The target is the alpha subunit of prefoldin from a Candidatus Lokiarchaeota archaeon, or possibly one domain of it. The site lies on its helices and mixes charged, polar and nonpolar side chains.

Target sequence: MDNSNPAQGTDPQALQNEYARIAVSLRQLEEQMNAIESQLGMISNNIEMYEIAKKTVENIKDLEEGAEVLFPIGDIVLAKAKILDPKNFIVNIGADISMEKDAQGAIAYLDKNIELLNNTIVQIQEEAKKVIQQIQMLEGRKNEIARSLGGPQVPSG

Starting binder, a 119-residue nanobody: QVQLVESGGGLVQPGGSLRLSCAASGSNALIFEMGWYRQAPGEQRESVASMISSTIANYADSVKGRFTISRDNAKNTVALQMNSLKPEDTAVYYCHAEGISSYRLVDYWGQGTQVTVSS

Every structure and binding effect described here is computed, and none has been measured. Numbering is sequential along each chain and follows no antibody scheme. Each variant makes substitutions in the nanobody and is compared with the baseline, the best design so far.

In the starting design, Ile56 of CDR2 rests on the target's Asn118, while Tyr103 of CDR3 lies against the target's Glu30, Met33 and Asn34 and hydrogen-bonds to Asn34. What does Ile56→Thr/Tyr103→Ser do?

Prediction: The pair is predicted to be harmful, and the nanobody cannot be placed reliably. Both side chains shrink and probably cover less of the target, but their effects cannot be separated here.

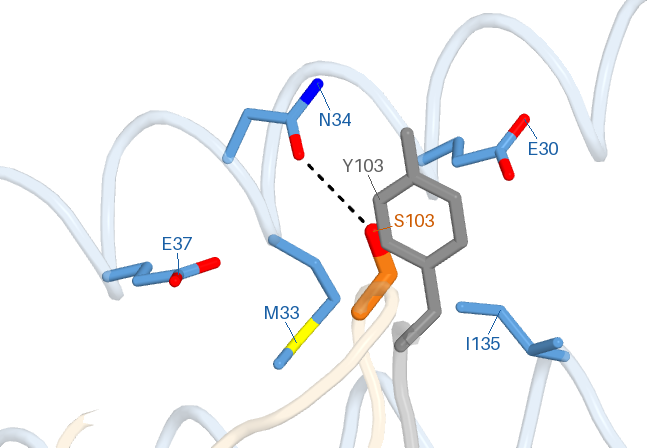
Tyr103→Ser near the target's Glu30, Met33 and Asn34, with the old side chain gray, the new one orange and target residues blue. Only one of the repeated predictions is pictured each time, with dashes for its possible hydrogen bonds; the text follows the consensus of the predictions, so the two can differ.

Phe32 in CDR1 contacts the target's Leu40 and Gln125. How does Phe32→Tyr fare?

Prediction: The calculation disfavors it and finds no dependable binding mode. The added hydroxyl may be hard to accommodate between the helices.

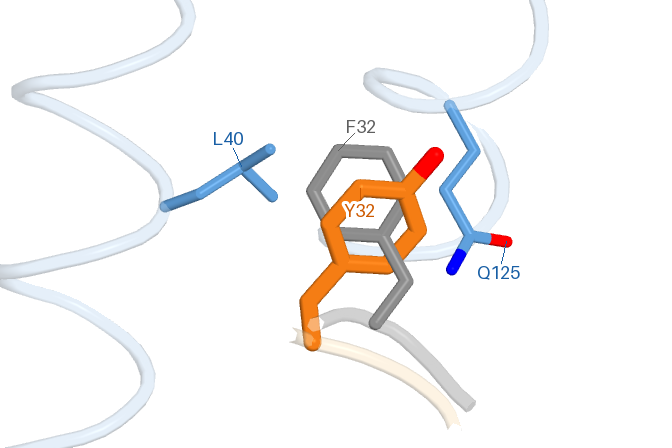
Phe32→Tyr with the target's Leu40 and Gln125.

Leu105 in CDR3 sits against the target's Lys129 and Ile132. What follows from Leu105→Gly?

Prediction: Binding is predicted to diminish, and the nanobody's position becomes uncertain. Glycine offers no side chain to cover this patch and may also loosen the loop.

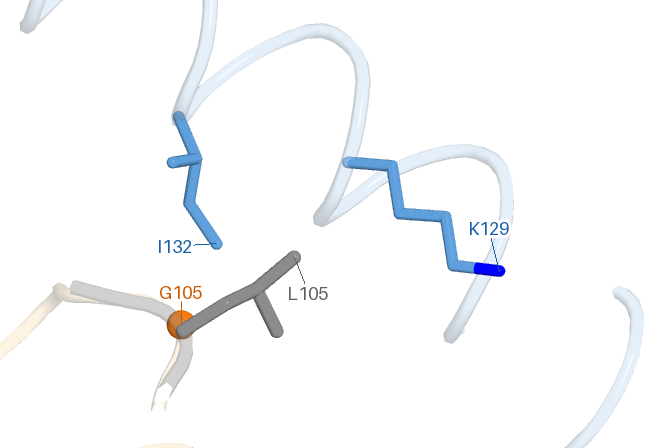
Leu105→Gly with the target's Lys129 and Ile132.

What about Tyr103→Gln, replacing the ring that meets the target's Glu30, Met33 and Asn34?

Prediction: This is predicted to destabilize the complex, with no clear arrangement emerging. Glutamine can form hydrogen bonds, but probably cannot replace a ring's broad face against the methionine.

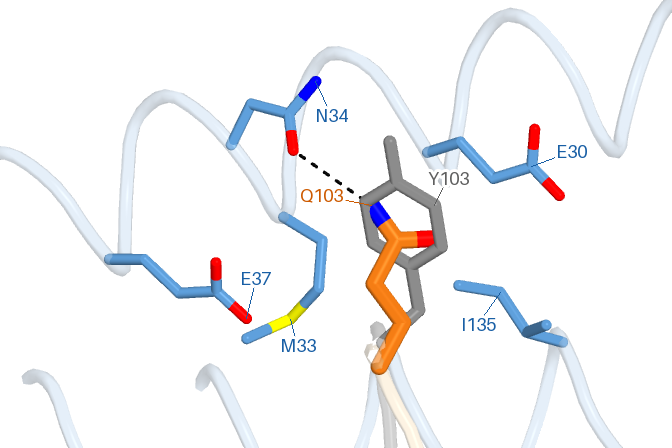
Tyr103→Gln beside the target's Glu30, Met33 and Asn34.

Ile52 in CDR2 only grazes the target's Asn118, Ile121 and Val122. What is the effect of Ile52→Phe?

Prediction: The substitution is predicted to be harmful and leaves the docking in doubt. Light contact need not mean spare room, and the ring may crowd the helix or its own loop.

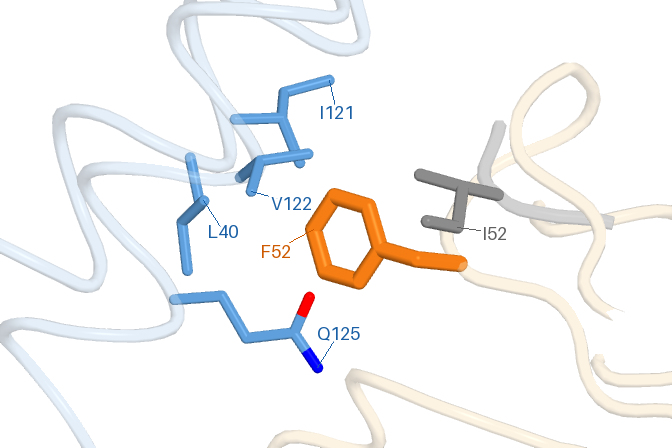
Ile52→Phe near the target's Ile121, Val122 and Gln125.

How does Leu105→Val compare with the leucine lying on the target's Lys129 and Ile132?

Prediction: Valine is disfavored by the calculation, which cannot settle on a placement. Together with the glycine variant, this suggests that the position needs leucine's reach as well as its nonpolar character.

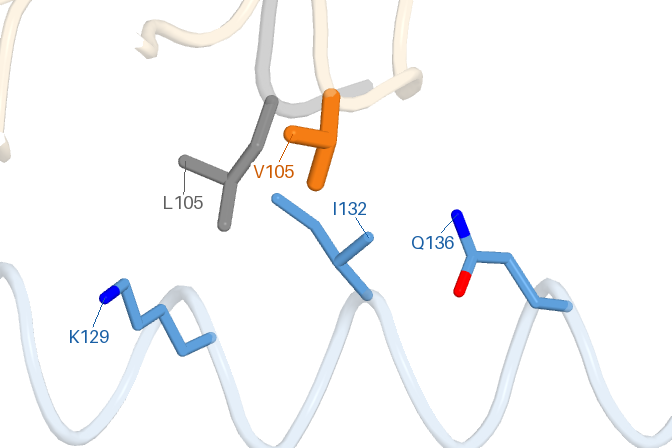
Leu105→Val with the target's Lys129, Ile132 and Gln136.

What happens with Tyr103→His, at the position that hydrogen-bonds to the target's Asn34 and touches Glu30 and Met33?

Prediction: It is predicted to be harmless, with no clear gain, so the baseline keeps tyrosine. Histidine preserves those contacts and adds a hydrogen bond to the target's Glu37, while the nanobody's Ser53 gains one to the target's Asn118. A flat ring with a polar group seems to be what the two residues usefully share.

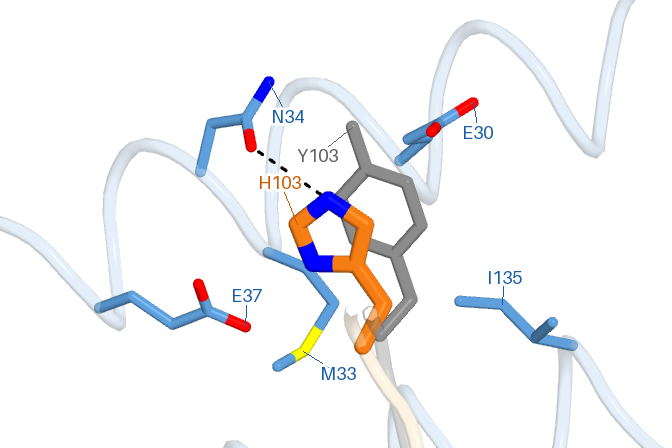
Tyr103→His with the target's Glu30, Met33, Asn34 and Glu37.

Leu30 in CDR1 leans on the target's Glu37 and Leu40. What does Leu30→Thr bring?

Prediction: It is predicted to boost binding greatly, and this variant becomes the baseline. Threonine gives up Leu40 but stays against Glu37 and hydrogen-bonds to it. A hydroxyl probably suits that carboxylate better than a hydrocarbon does. Elsewhere, the backbone of the nanobody's Phe32 gains a hydrogen bond to the target's Gln125, and Ser53 settles against the target's Asn118.

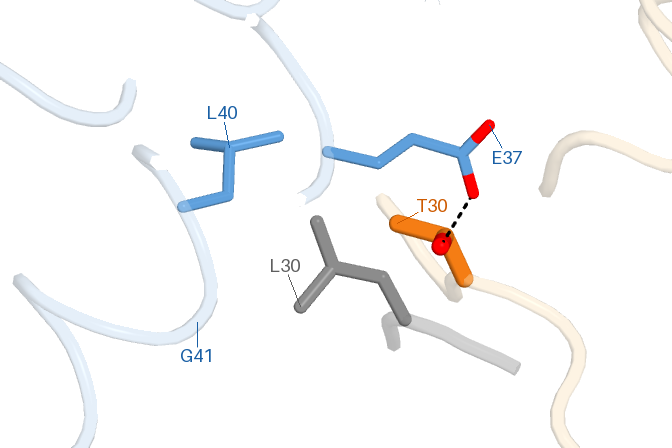
Leu30→Thr with the target's Glu37, Leu40 and Gly41.

Ser53 in CDR2 now both touches and hydrogen-bonds to the target's Asn118. How does Ser53→Gly fare?

Prediction: The calculation strongly disfavors it and yields no trustworthy complex. In this baseline, the serine hydroxyl may help hold CDR2 on the helix.

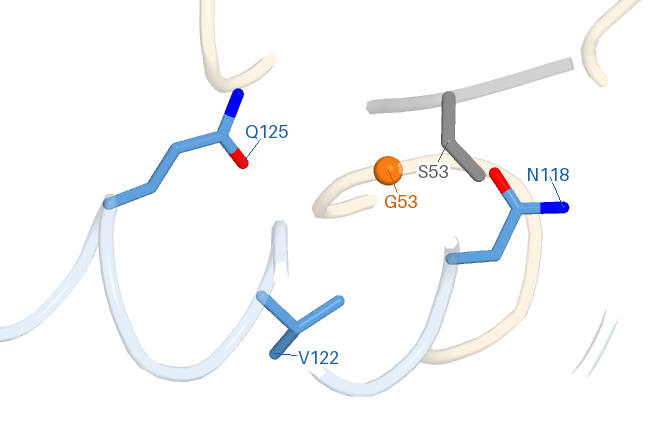
Ser53→Gly near the target's Asn118, Val122 and Gln125.

The nanobody's Ile52 currently brushes the target's Val122 and Gln125. What comes of Ile52→Val?

Prediction: The effect is predicted to be neutral, and isoleucine stays. Valine makes the same faint contacts, so this position appears to tolerate slight trimming more readily than a bulky ring.

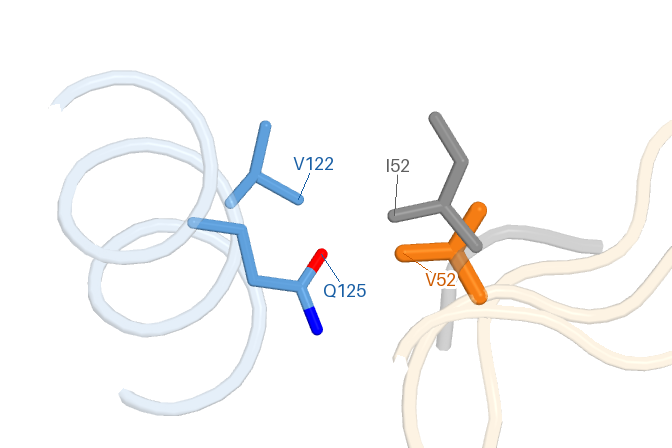
Ile52→Val with the target's Val122 and Gln125.

In CDR3, Glu98 forms a salt bridge with the target's Lys129, and Arg104 forms one with the target's Glu139. What does Glu98→Thr/Arg104→Tyr do?

Prediction: The pair is predicted to destabilize the complex severely, leaving its geometry unresolved. Losing complementary charges is the likely cause, though the variant cannot show which substitution matters more.

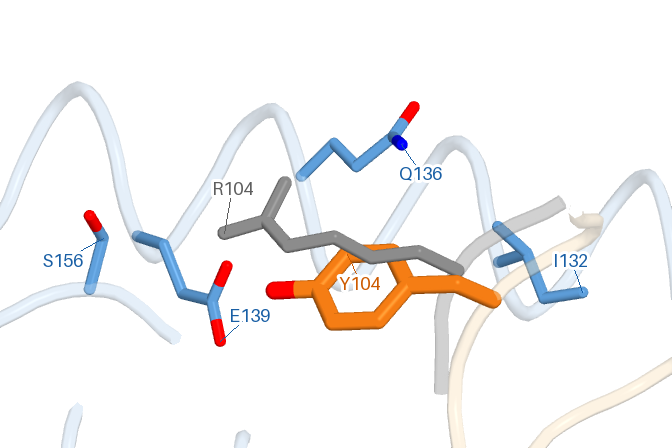
Arg104→Tyr, laid onto the earlier design's pose, near the target's Ile132, Gln136 and Glu139.

Thr55 in CDR2 hydrogen-bonds to the target's Asn118. What is expected of Thr55→Ile?

Prediction: Binding is predicted to diminish sharply, and no placement is convincing. Isoleucine keeps the branched shape but is larger and wholly nonpolar, probably a poor match for these polar surroundings.

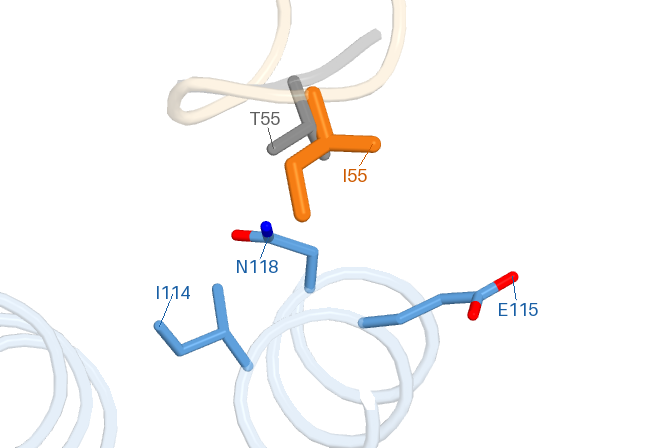
Thr55→Ile near the target's Ile114, Glu115 and Asn118.

The nanobody's Tyr103 still covers the target's Glu30 and Met33 and bonds to Asn34. What about Tyr103→Thr?

Prediction: This is predicted to be very harmful, with the docking again uncertain. A hydroxyl on so short a side chain probably cannot span the surface that a ring does.

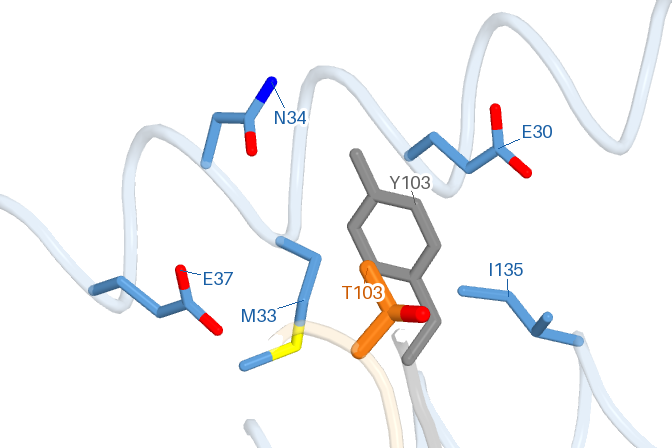
Tyr103→Thr beside the target's Glu30, Met33 and Asn34.

Asn28 in CDR1 has no lasting contact with the target. How does Asn28→Ser fare?

Prediction: The calculation shows no real preference, and asparagine is retained. Serine also stays clear of the target, which likely explains the indifference, although the nanobody's Ser53 no longer presses against the target's Asn118.

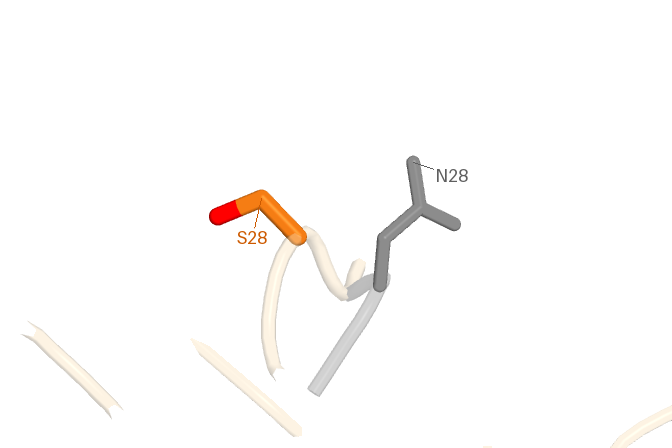
Asn28→Ser, with no target residue close enough to be drawn.

The nanobody's Phe32 now lies against the target's Gln125, Ala128 and Lys129, with a backbone hydrogen bond to Gln125, and Thr55 bonds to the target's Asn118. What results from Phe32→Leu/Thr55→Asn?

Prediction: The pair is predicted to be helpful, and both substitutions enter the baseline. Leu32 keeps only the Gln125 interactions, and Asn55 just skims the target's Ile47, Glu51 and Asn118. The gains lie elsewhere: the nanobody's Ser54 meets the target's Asn118 and Ile121 as Ser53 eases off Asn118, and Tyr103 reaches the target's Ile135. A small reseating of the nanobody may explain the result, but neither substitution can be credited alone.

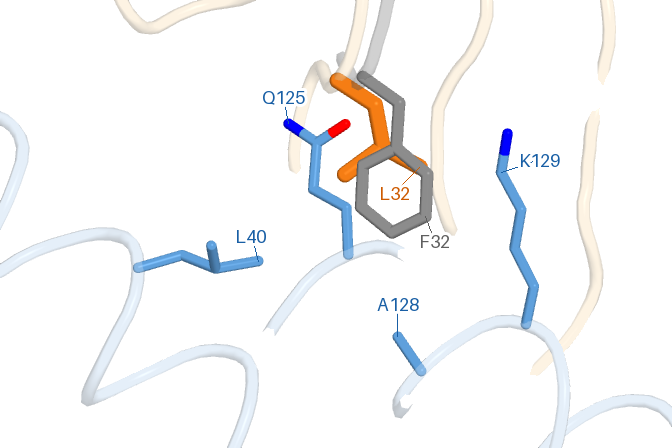
Phe32→Leu with the target's Leu40, Gln125, Ala128 and Lys129.

Thr30 in CDR1 touches and hydrogen-bonds to the target's Glu37. What does Thr30→His do?

Prediction: It is predicted to diminish binding. Histidine contacts the target's Leu40 instead of Glu37, and the nanobody's Ser54 loses the target's Ile121. As with the original leucine, touching Leu40 seems a poor exchange for the hydrogen bond.

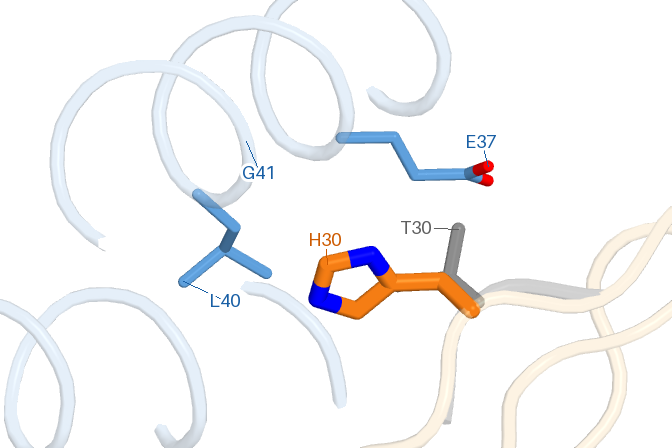
Thr30→His with the target's Glu37, Leu40 and Gly41.

The nanobody's Tyr103 now spans the target's Glu30, Met33, Asn34 and Ile135, keeping its hydrogen bond to Asn34. What is the effect of Tyr103→Ser by itself?

Prediction: Serine is disfavored by the calculation. It loses Asn34 and makes only glancing contact with the target's Glu30, Met33, Ile132 and Ile135, again suggesting that a ring is needed to fill this space.

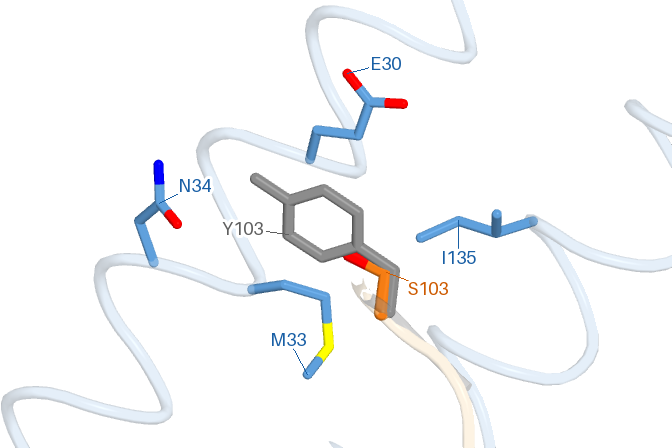
Tyr103→Ser with the target's Glu30, Met33, Asn34 and Ile135.

In the present baseline, the nanobody's Ser53 hydrogen-bonds to the target's Gln125. How does Ser53→Gly fare here?

Prediction: It is predicted to stabilize the complex and is carried forward. Glycine lightly touches the target's Asn118 and Ile121. The nanobody's Ser54 no longer nestles against those residues, but Asn55 gains a hydrogen bond to Asn118. The same substitution was strongly disfavored when Ser53 itself held Asn118. With Leu32 and Asn55 present, glycine may instead free the loop to engage that residue through its neighbors.

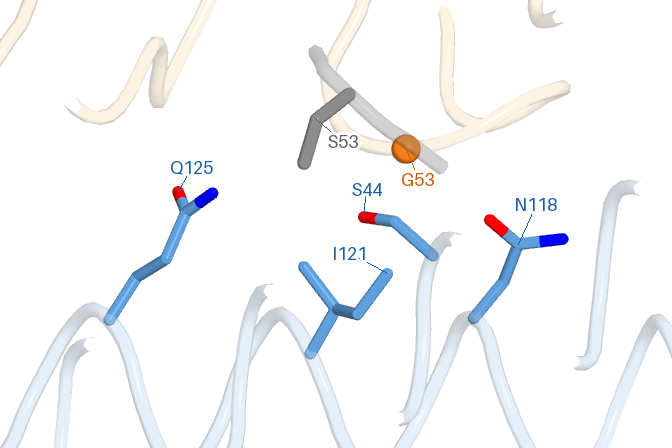
Ser53→Gly near the target's Asn118, Ile121 and Gln125.

This variant is the best overall. It carries Leu30→Thr/Phe32→Leu/Ser53→Gly/Thr55→Asn, has a confidently modelled interface and is predicted to bind far better than the starting design.

Final sequence: QVQLVESGGGLVQPGGSLRLSCAASGSNATILEMGWYRQAPGEQRESVASMIGSNIANYADSVKGRFTISRDNAKNTVALQMNSLKPEDTAVYYCHAEGISSYRLVDYWGQGTQVTVSS

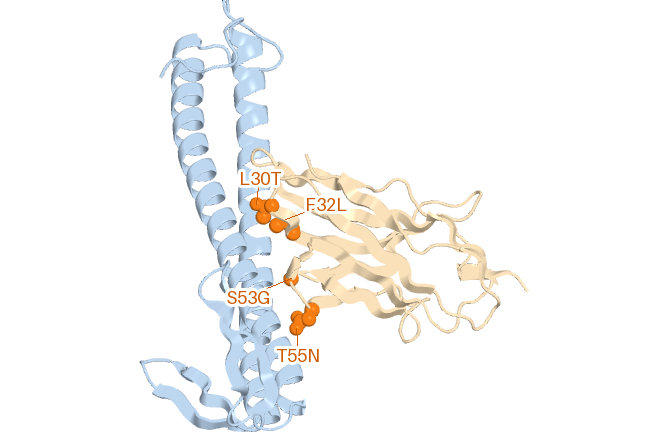
The whole final complex, with the target pale blue, the nanobody pale orange and the side chains that differ from the start as orange spheres.

For this target, the predictions favor a CDR3 that combines shape with charge. Position 103 wants a polar ring, tyrosine or histidine, over the target's Met33 and Asn34, and position 105 wants leucine against the target's Lys129 and Ile132. The nanobody's Glu98 and Arg104, tested only together, pair with the target's Lys129 and Glu139. Its Ile100, never varied, covers the target's Met33, Glu37 and Ile132.

In CDR1, the clearest predicted gain comes from a small hydrogen-bond donor at position 30, facing the target's Glu37. Position 32 accepts phenylalanine or, alongside Asn55, leucine, with its backbone bonded to the target's Gln125. CDR2 is favored when it offers polar groups to the target's Asn118, as Ser54 and Asn55 do in the final design, where Ser54 also bonds to the target's Glu51. Whether position 53 should be serine or glycine depends on the surrounding residues.

The calculations advise against ringless side chains at nanobody position 103, shorter ones at 105, histidine at 30, tyrosine at 32, phenylalanine at 52, isoleucine at 55 and removing both CDR3 salt bridges at once.